# Substitutions in a nanobody directed against ribosomal protein bS16

The nanobody covered a surface of bacterial small ribosomal subunit protein bS16 made of several strands, their adjoining loops and the edge of a helix. Aromatic and aliphatic side chains lay there among many basic ones. All structures and binding effects described here were inferred by computation, and none was observed experimentally.

Target sequence: MVVIRLRRTGSKKKPFYQIVVTEKRNARNGKFIEKVGFFDPILKNKKYFLNRDRILYWKKNGAKLSKRVEKILSF

Starting nanobody: DVQLVESGGGSVQAGGSLRLSCAASGKTSSISIMGWFRQAPGKEREGVAAGDTRSGFTYYADSVKGRFTVSLDNAENTVYLQMNSLKPEDTALYYCAAYVLYYYPGGGSDVDRYWGQGTQVTVSS

Here is the predicted structure of the unmutated complex.
């Protein structure tokens, strides 16, 4: 099952997040099919960098969005 | 390390266009993402647009989607921001940014962040 979810890069003290299309069975921070966004939480203004066209493409083709990704897209 | 130099800022009237450039030098082959942030007076620095140097995919903040286009020239280690249909609310100091993402065989990872000095964009009504 294909999902769109957050993937953490960086350390706990210097976190960085990617939004990725991956298979649900893959490790959360492991392999993925496609990068569709990122988020740098060190900046105080929580602005997401998104490829909304690619996210919509995958959603239309049956990818399940995590609850966190659903919230990100409601902005 | 990585150094970033922005250019192309200036003043335009609403509805106008500008093109920003940012040239990277130093250890540029390690850069994973290049992009643009902006900061208006009295506001927090916010993301604008970015590109992945390996995949070529681009990313946008919703406020600029459809008006701004980011592009990468990996041969010149340069990122561009084409800004069309400019609005007074786009007035800000625009910063180039580069991210170096590290992935270790044991599954650990890290990130280094680099910033330019900024180039001013002013949009008058």
């Amino acid at each position: 099952m294909v999902v769109i979810r957050l993937r953490r890069t960086g350390s706990k003290k210097k976190p960085f997040y990617q939004i990725v299309v991956t298979e649900k069975r893959n490790a959360r921070n492991g392999k993925f099919i496609e990068k569709v966004g990122f988020f740098d939480p060190i900046l105080k203004n929580k602005k997401y960098f998104l490829n909304r066209d690619r996210i919509l493409y995958w959603k239309k083709n049956g990818a399940k969005l995590s609850k966190r990704v659903e919230k990100i897209l409601s902005f | 390390d990585v150094q970033l130099v922005e250019s192309g800022g200036g003043s335009v009237q609403a509805g106008g266009s500008l093109r920003l450039s940012c040239a990277a030098s130093g250890k540029t082959s390690s850069i994973s993402i290049m992009g643009w942030f902006r900061q208006a007076p009295g506001k927090e620095r916010e993301g604008v647009a970015a590109g992945d140097t390996r995949s070529g995919f681009t990313y946008y903040a919703d406020s600029v989607k459809g008006r701004f286009t980011v592009s990468l020239d990996n041969a010149e280690n340069t990122v561009y921001l084409q800004m069309n249909s400019l609005k007074p609310e786009d007035t800000a100091l625009y910063y180039c940014a580069a991210y170096v993402l590290y992935y270790y065989p044991g599954g650990g990872s890290d990130v280094d962040r680099y910033w330019g000095q900024g180039t001013q964009v002013t949009v008058s009504s």

Residues are numbered sequentially along each chain, without an antibody numbering scheme. Every substitution was made in the nanobody, and each mutant was compared with its parent, the best design up to that point.

## Isoleucine in place of Tyr59, tyrosine in place of Leu101 and glutamate in place of Tyr103

These substitutions were predicted to weaken binding. In CDR2, Tyr59 had spanned target Val36, Gly37, Phe38, Phe49 and Leu50, whereas isoleucine reached only the last three. In CDR3, Tyr101 added packing against target Gln18, but Glu103 lost the old tyrosine's contacts with Thr9 and Gln18. Either loss could have contributed.

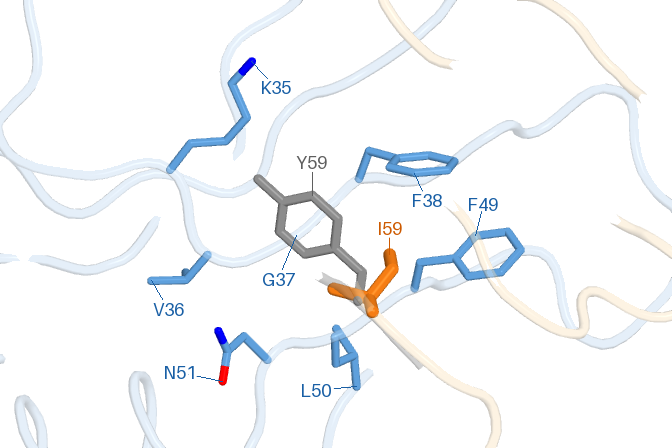
Isoleucine (orange) in place of Tyr59 (gray), with target residues (blue) including Val36, Phe38 and Phe49. Here and below, any dashes link polar atoms that lie close in one sampled model; a bond that most other predictions lack is treated as absent in the text.

## Tryptophan in place of Tyr99, isoleucine in place of Asp110 and proline in place of Asp112

Upon these CDR3 substitutions, the complex was predicted to form far less readily, and no reliable pose emerged. Tyr99 had rested on target Phe16 and hydrogen-bonded to Asp40, Asp112 had paired with target Lys14, and Asp110 had only grazed the target. A bulkier ring or a proline-constrained backbone may have disturbed the loop.

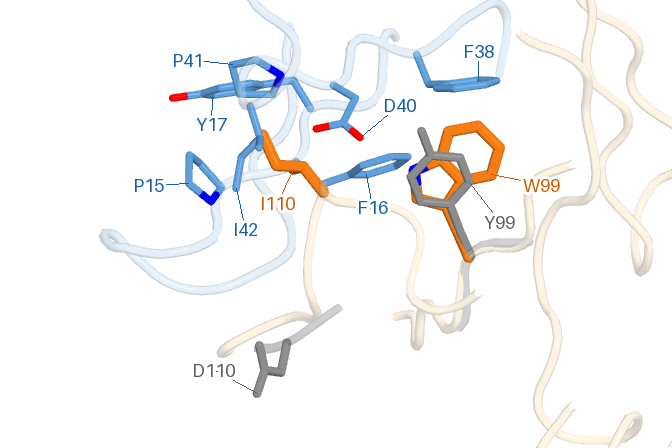
Tryptophan in place of Tyr99 and isoleucine in place of Asp110, laid onto the parent's pose near target Phe16, Phe38 and Asp40.

## Leucine in place of Thr58 and arginine in place of Tyr104

For this mutant, the modelled interface bound about as well as the parent's. Thr58 in CDR2 had made a backbone hydrogen bond to target Asn51, which leucine merely brushed. Neither residue at CDR3 position 104 held a steady contact.

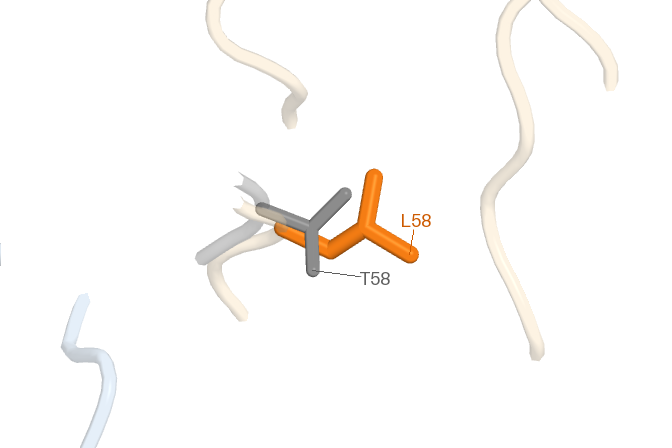
Leucine in place of Thr58, with no target residue near enough to be drawn.

## Tyrosine in place of Phe57 and glutamate in place of Asp112

Introduced into the parent, this pair produced no net change in predicted binding. Tyrosine preserved the packing of CDR2 position 57 against target Glu34. Glu112 lost the salt bridge to target Lys14, while nanobody Arg45 gained a backbone hydrogen bond to target Asn45.

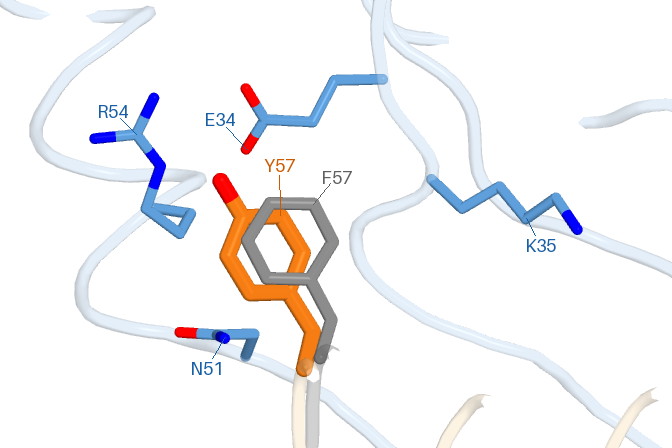
Tyrosine in place of Phe57, beside target Glu34, Lys35 and Asn51.

## Lysine in place of Ile33 and asparagine in place of Asp110

These substitutions greatly weakened predicted binding and left the pose uncertain. Ile33 in CDR1 had lain against target Phe16 and Phe38. Burying a charge between those rings seemed a likelier cause than altering the peripheral Asp110, although the two were not separated.

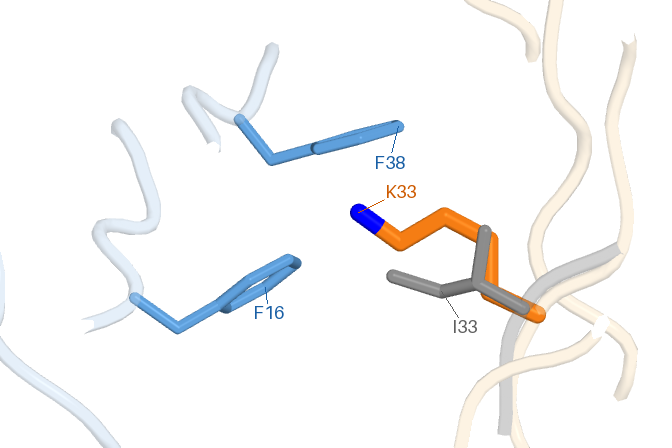
Lysine in place of Ile33, laid onto the parent's pose beside target Phe16 and Phe38.

## Tyrosine in place of Asp112

Upon this substitution, the complex was expected to form about as readily as before. Tyrosine gave up the salt bridge to target Lys14 and found no lasting contact instead. The bridge therefore appeared dispensable, as solvent-exposed ion pairs often are.

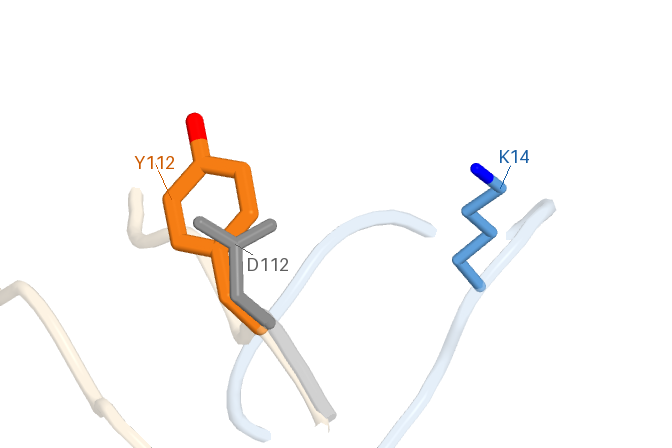
Tyrosine in place of Asp112, near target Lys14.

## Isoleucine in place of Ala50, asparagine in place of Tyr99 and histidine in place of Asp112

This mutant was predicted to bind far worse and could not be placed with confidence. Ala50 in CDR2 had fitted against target Phe38 and Phe49, where isoleucine may have been too large, and Asn99 lacked the ring that had covered target Phe16. Both were stronger suspects than the tolerant position 112.

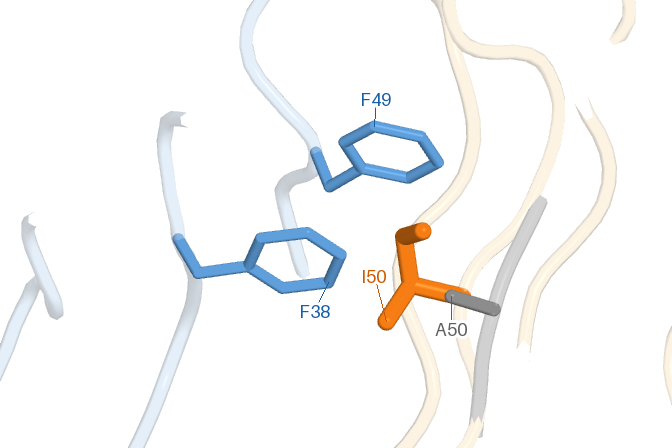
Isoleucine in place of Ala50, laid onto the parent's pose beside target Phe38 and Phe49.

## Threonine in place of Phe57

Introduced alone, threonine produced a gain in predicted binding, and this mutant became the parent. Phenylalanine had leaned on target Glu34, whereas threonine packed against Asn51. A small polar side chain may have suited this polar margin better than either aromatic ring tried there.

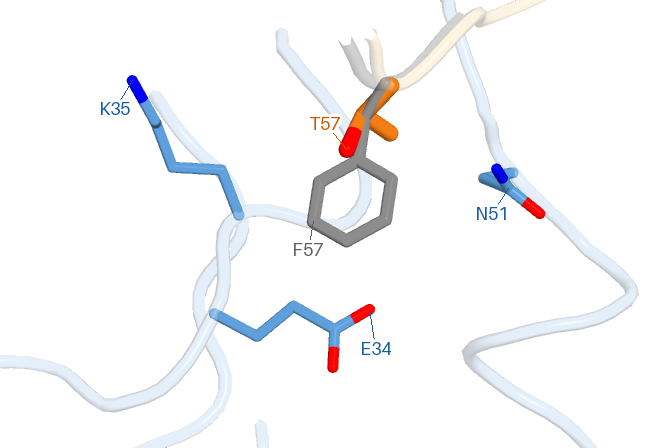
Threonine in place of Phe57, with target Glu34, Lys35 and Asn51.

## Threonine in place of Tyr59 and glycine in place of Ser109

This pair was predicted to weaken binding severely. Thr59 touched target Phe49, Leu50 and Asn51 but left Val36, Gly37 and Phe38 uncovered. In CDR3, Gly109 exchanged serine's packing on target Thr9 and hydrogen bond to Gly10 for a backbone bond with Thr9. Both changes removed side-chain contact, and their shares of the loss were unresolved.

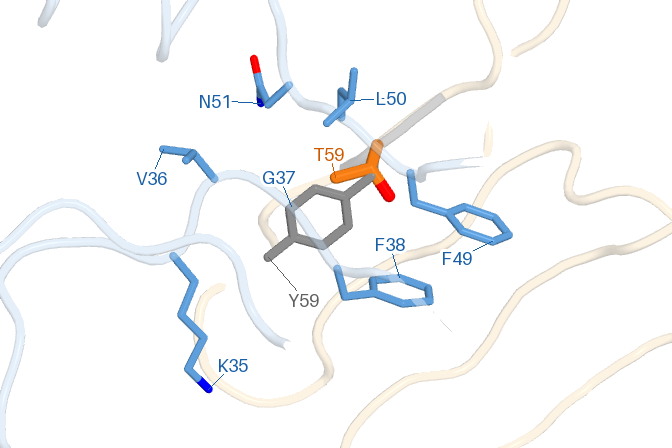
Threonine in place of Tyr59, with target Val36, Phe38, Phe49 and Asn51.

## Arginine in place of Tyr59 and glutamate in place of Asp110

Upon these substitutions, the modelled complex formed far less readily and had no dependable pose. Asp110 had scarcely reached target Thr9 and Gly10. The more plausible cause was arginine, which brought a charge to the largely nonpolar patch that Tyr59 had covered.

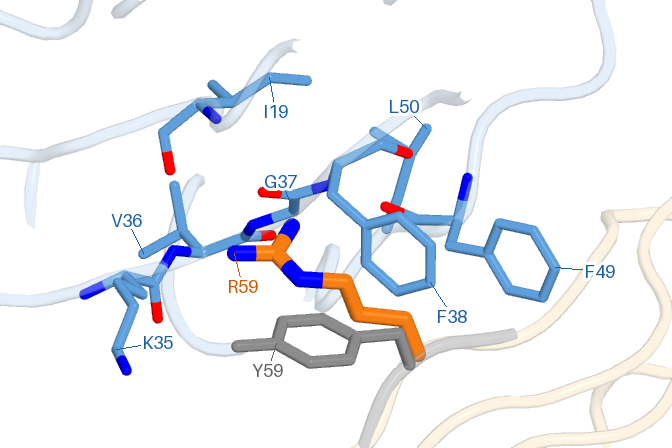
Arginine in place of Tyr59, laid onto the parent's pose near target Val36, Phe38 and Phe49.

## Glycine in place of Ala50

For the glycine mutant, the interface was computed to bind worse. Alanine's packing on target Phe38 and Phe49 dwindled to a marginal contact with Phe49, and nanobody Glu46 no longer packed against target Lys47. The methyl group probably filled a small hydrophobic space.

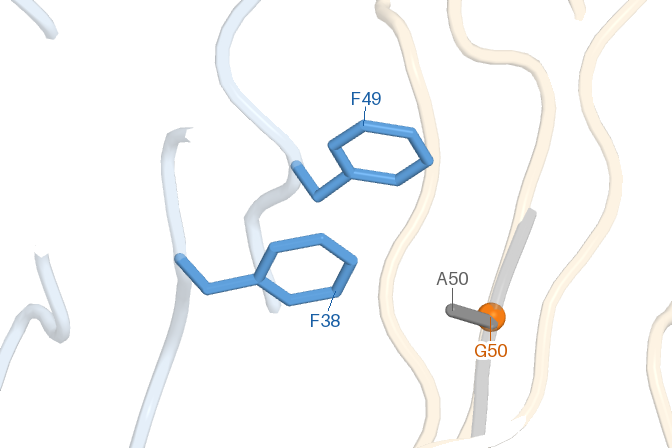
Glycine in place of Ala50, beside target Phe38 and Phe49.

## Histidine in place of Tyr103 and serine in place of Asp112

Introduced into the parent, these substitutions produced a predicted gain in binding and were carried forward. Tyr103 had hydrogen-bonded to target Arg7 and Gln18 and packed on Thr9. The smaller histidine both packed against and hydrogen-bonded to Arg7 and Thr9, and nanobody Asp52 gained packing on target Lys35. Position 112 had no steady contact before or after, which pointed to histidine without isolating it.

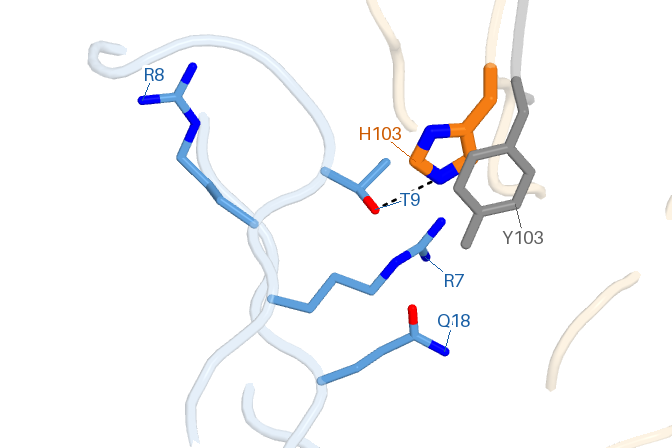
Histidine in place of Tyr103, with target Arg7, Thr9 and Gln18.

## Methionine in place of Arg113

This CDR3 substitution was predicted to weaken binding sharply. Arginine had formed a salt bridge with target Asp40, hydrogen-bonded to the Pro15 backbone and packed on Ile42. Uncharged methionine only grazed Asp40. Nanobody His103 also lost both hydrogen bonds and its packing on Thr9, suggesting that arginine had anchored the wider loop.

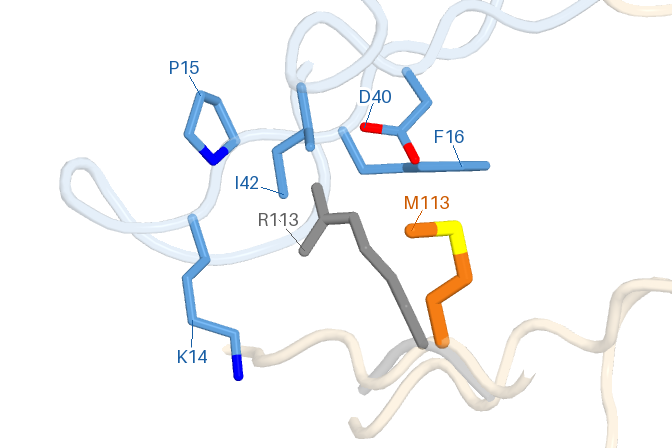
Methionine in place of Arg113, with target Pro15, Asp40 and Ile42.

## Glycine in place of Ser55, asparagine in place of Tyr99 and threonine in place of Ser109

Upon these substitutions, the complex was predicted to form much less readily, with no credible pose. Ser55 in CDR2 had made no steady contact, but Tyr99 had engaged target Phe16 and Asp40, and Ser109 had engaged Thr9 and Gly10. Every mutant lacking Tyr99 had fared this way, though each also carried other changes.

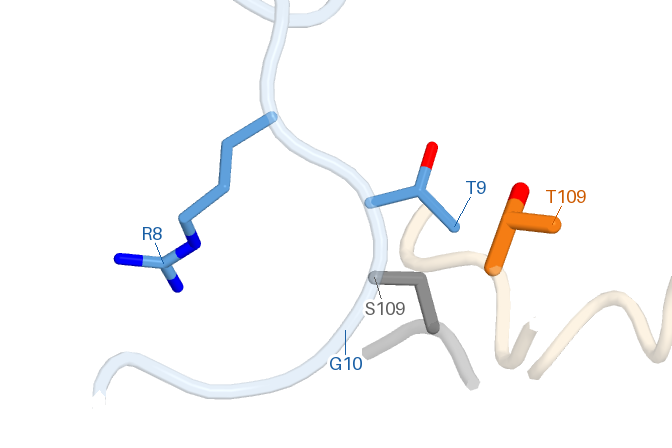
Threonine in place of Ser109, laid onto the parent's pose near target Arg8, Thr9 and Gly10.

## Serine in place of Arg54, leucine in place of Thr58 and arginine in place of Tyr102

For this mutant, the interface was predicted to bind better, and it became the parent. In CDR2, Ser54 hydrogen-bonded to target Lys35, where arginine had made no stable contact, and Leu58 kept the backbone bond to target Asn51. CDR3 position 102 remained at the fringe of target Thr9, and nanobody Glu44 lost its packing on target Lys44. Replacing a positive charge near Lys35 with a hydroxyl was a plausible, though unisolated, source of the gain.

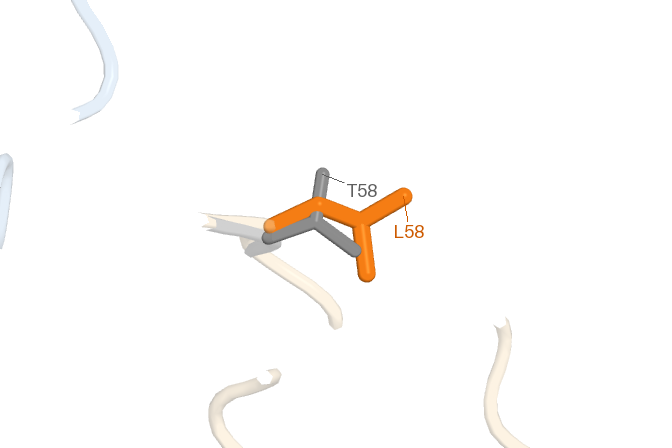
Leucine in place of Thr58, shown without target residues because none lay close enough.

## Lysine in place of Tyr59 and alanine in place of Val111

Introduced together, these substitutions produced a large loss in predicted binding, and the nanobody adopted a different pose. Lys59 held no steady contact. In CDR3, Val111 had packed on target Phe16, whereas Ala111 lay against Lys35, Gly37 and Phe38 with a backbone bond to Gln18. Those contacts probably reflected the displacement rather than a better local fit.

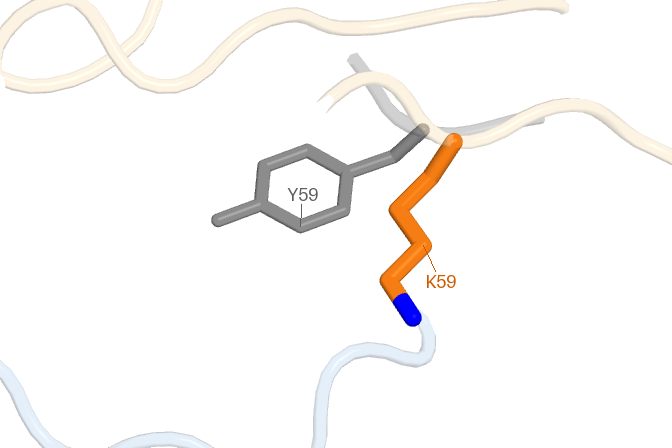
Lysine in place of Tyr59, with the parent laid onto the mutant's pose and no target residue near enough to be drawn.

## Serine in place of Tyr59

This substitution weakened predicted binding. Serine retained target Phe49 and Leu50 but lost Val36, Gly37 and Phe38. New packing of nanobody Glu44 on target Lys44, and of Val111 on target Thr9, did not compensate. Made alone, this change supported the inference that the tyrosine ring was needed to span the patch.

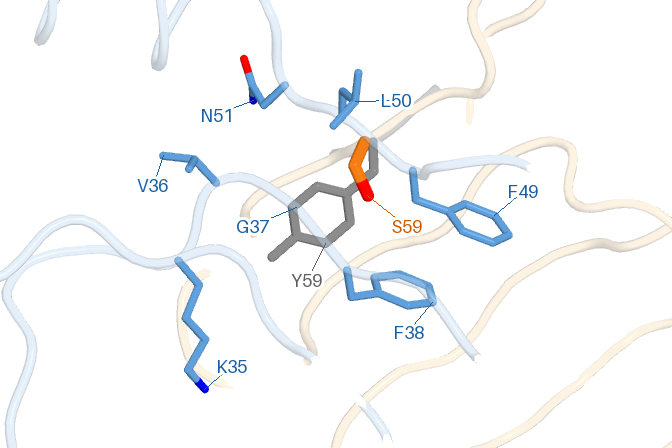
Serine in place of Tyr59, with target Val36, Gly37, Phe38, Phe49 and Leu50.

## The resulting design and what the target favored

The best design carried Ser54, Thr57, Leu58, Arg102, His103 and Ser112. It was predicted to bind far better than the starting nanobody, through a confidently modelled interface.

Final nanobody: DVQLVESGGGSVQAGGSLRLSCAASGKTSSISIMGWFRQAPGKEREGVAAGDTSSGTLYYADSVKGRFTVSLDNAENTVYLQMNSLKPEDTALYYCAAYVLRHYPGGGSDVSRYWGQGTQVTVSS

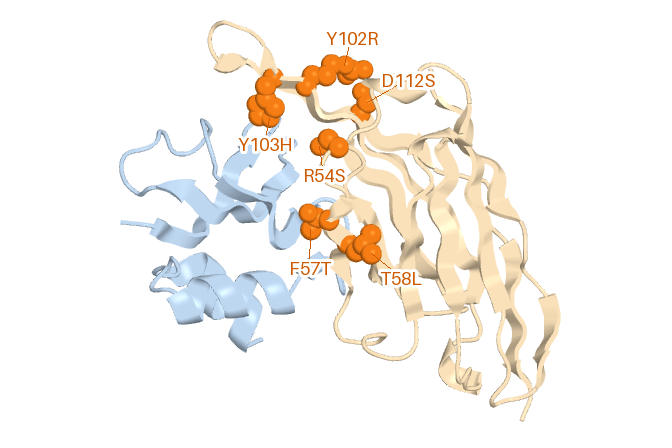
The whole complex, with the target in pale blue, the nanobody in pale orange and side chains that differ from the start as orange spheres.

The predictions favored close nonpolar packing over target Phe16, Phe38 and Phe49. Single substitutions supported a broad aromatic side chain at nanobody position 59 and a methyl group at 50, while combined ones suggested keeping Ile33 and Tyr99. Arg113, paired with target Asp40, was the charge most clearly required.

Around this core, the models preferred compact polar residues: threonine at 57 against target Asn51 and, less certainly, serine at 54 beside Lys35, histidine at 103 beside Arg7 and Thr9, and the original Ser109 beside Gly10. Positions 58, 104 and 112 appeared permissive. The predictions argued against shrinking Tyr59 or Ala50, neutralizing Arg113 and, on the evidence of combined substitutions, placing charged or oversized side chains against the target's phenylalanines.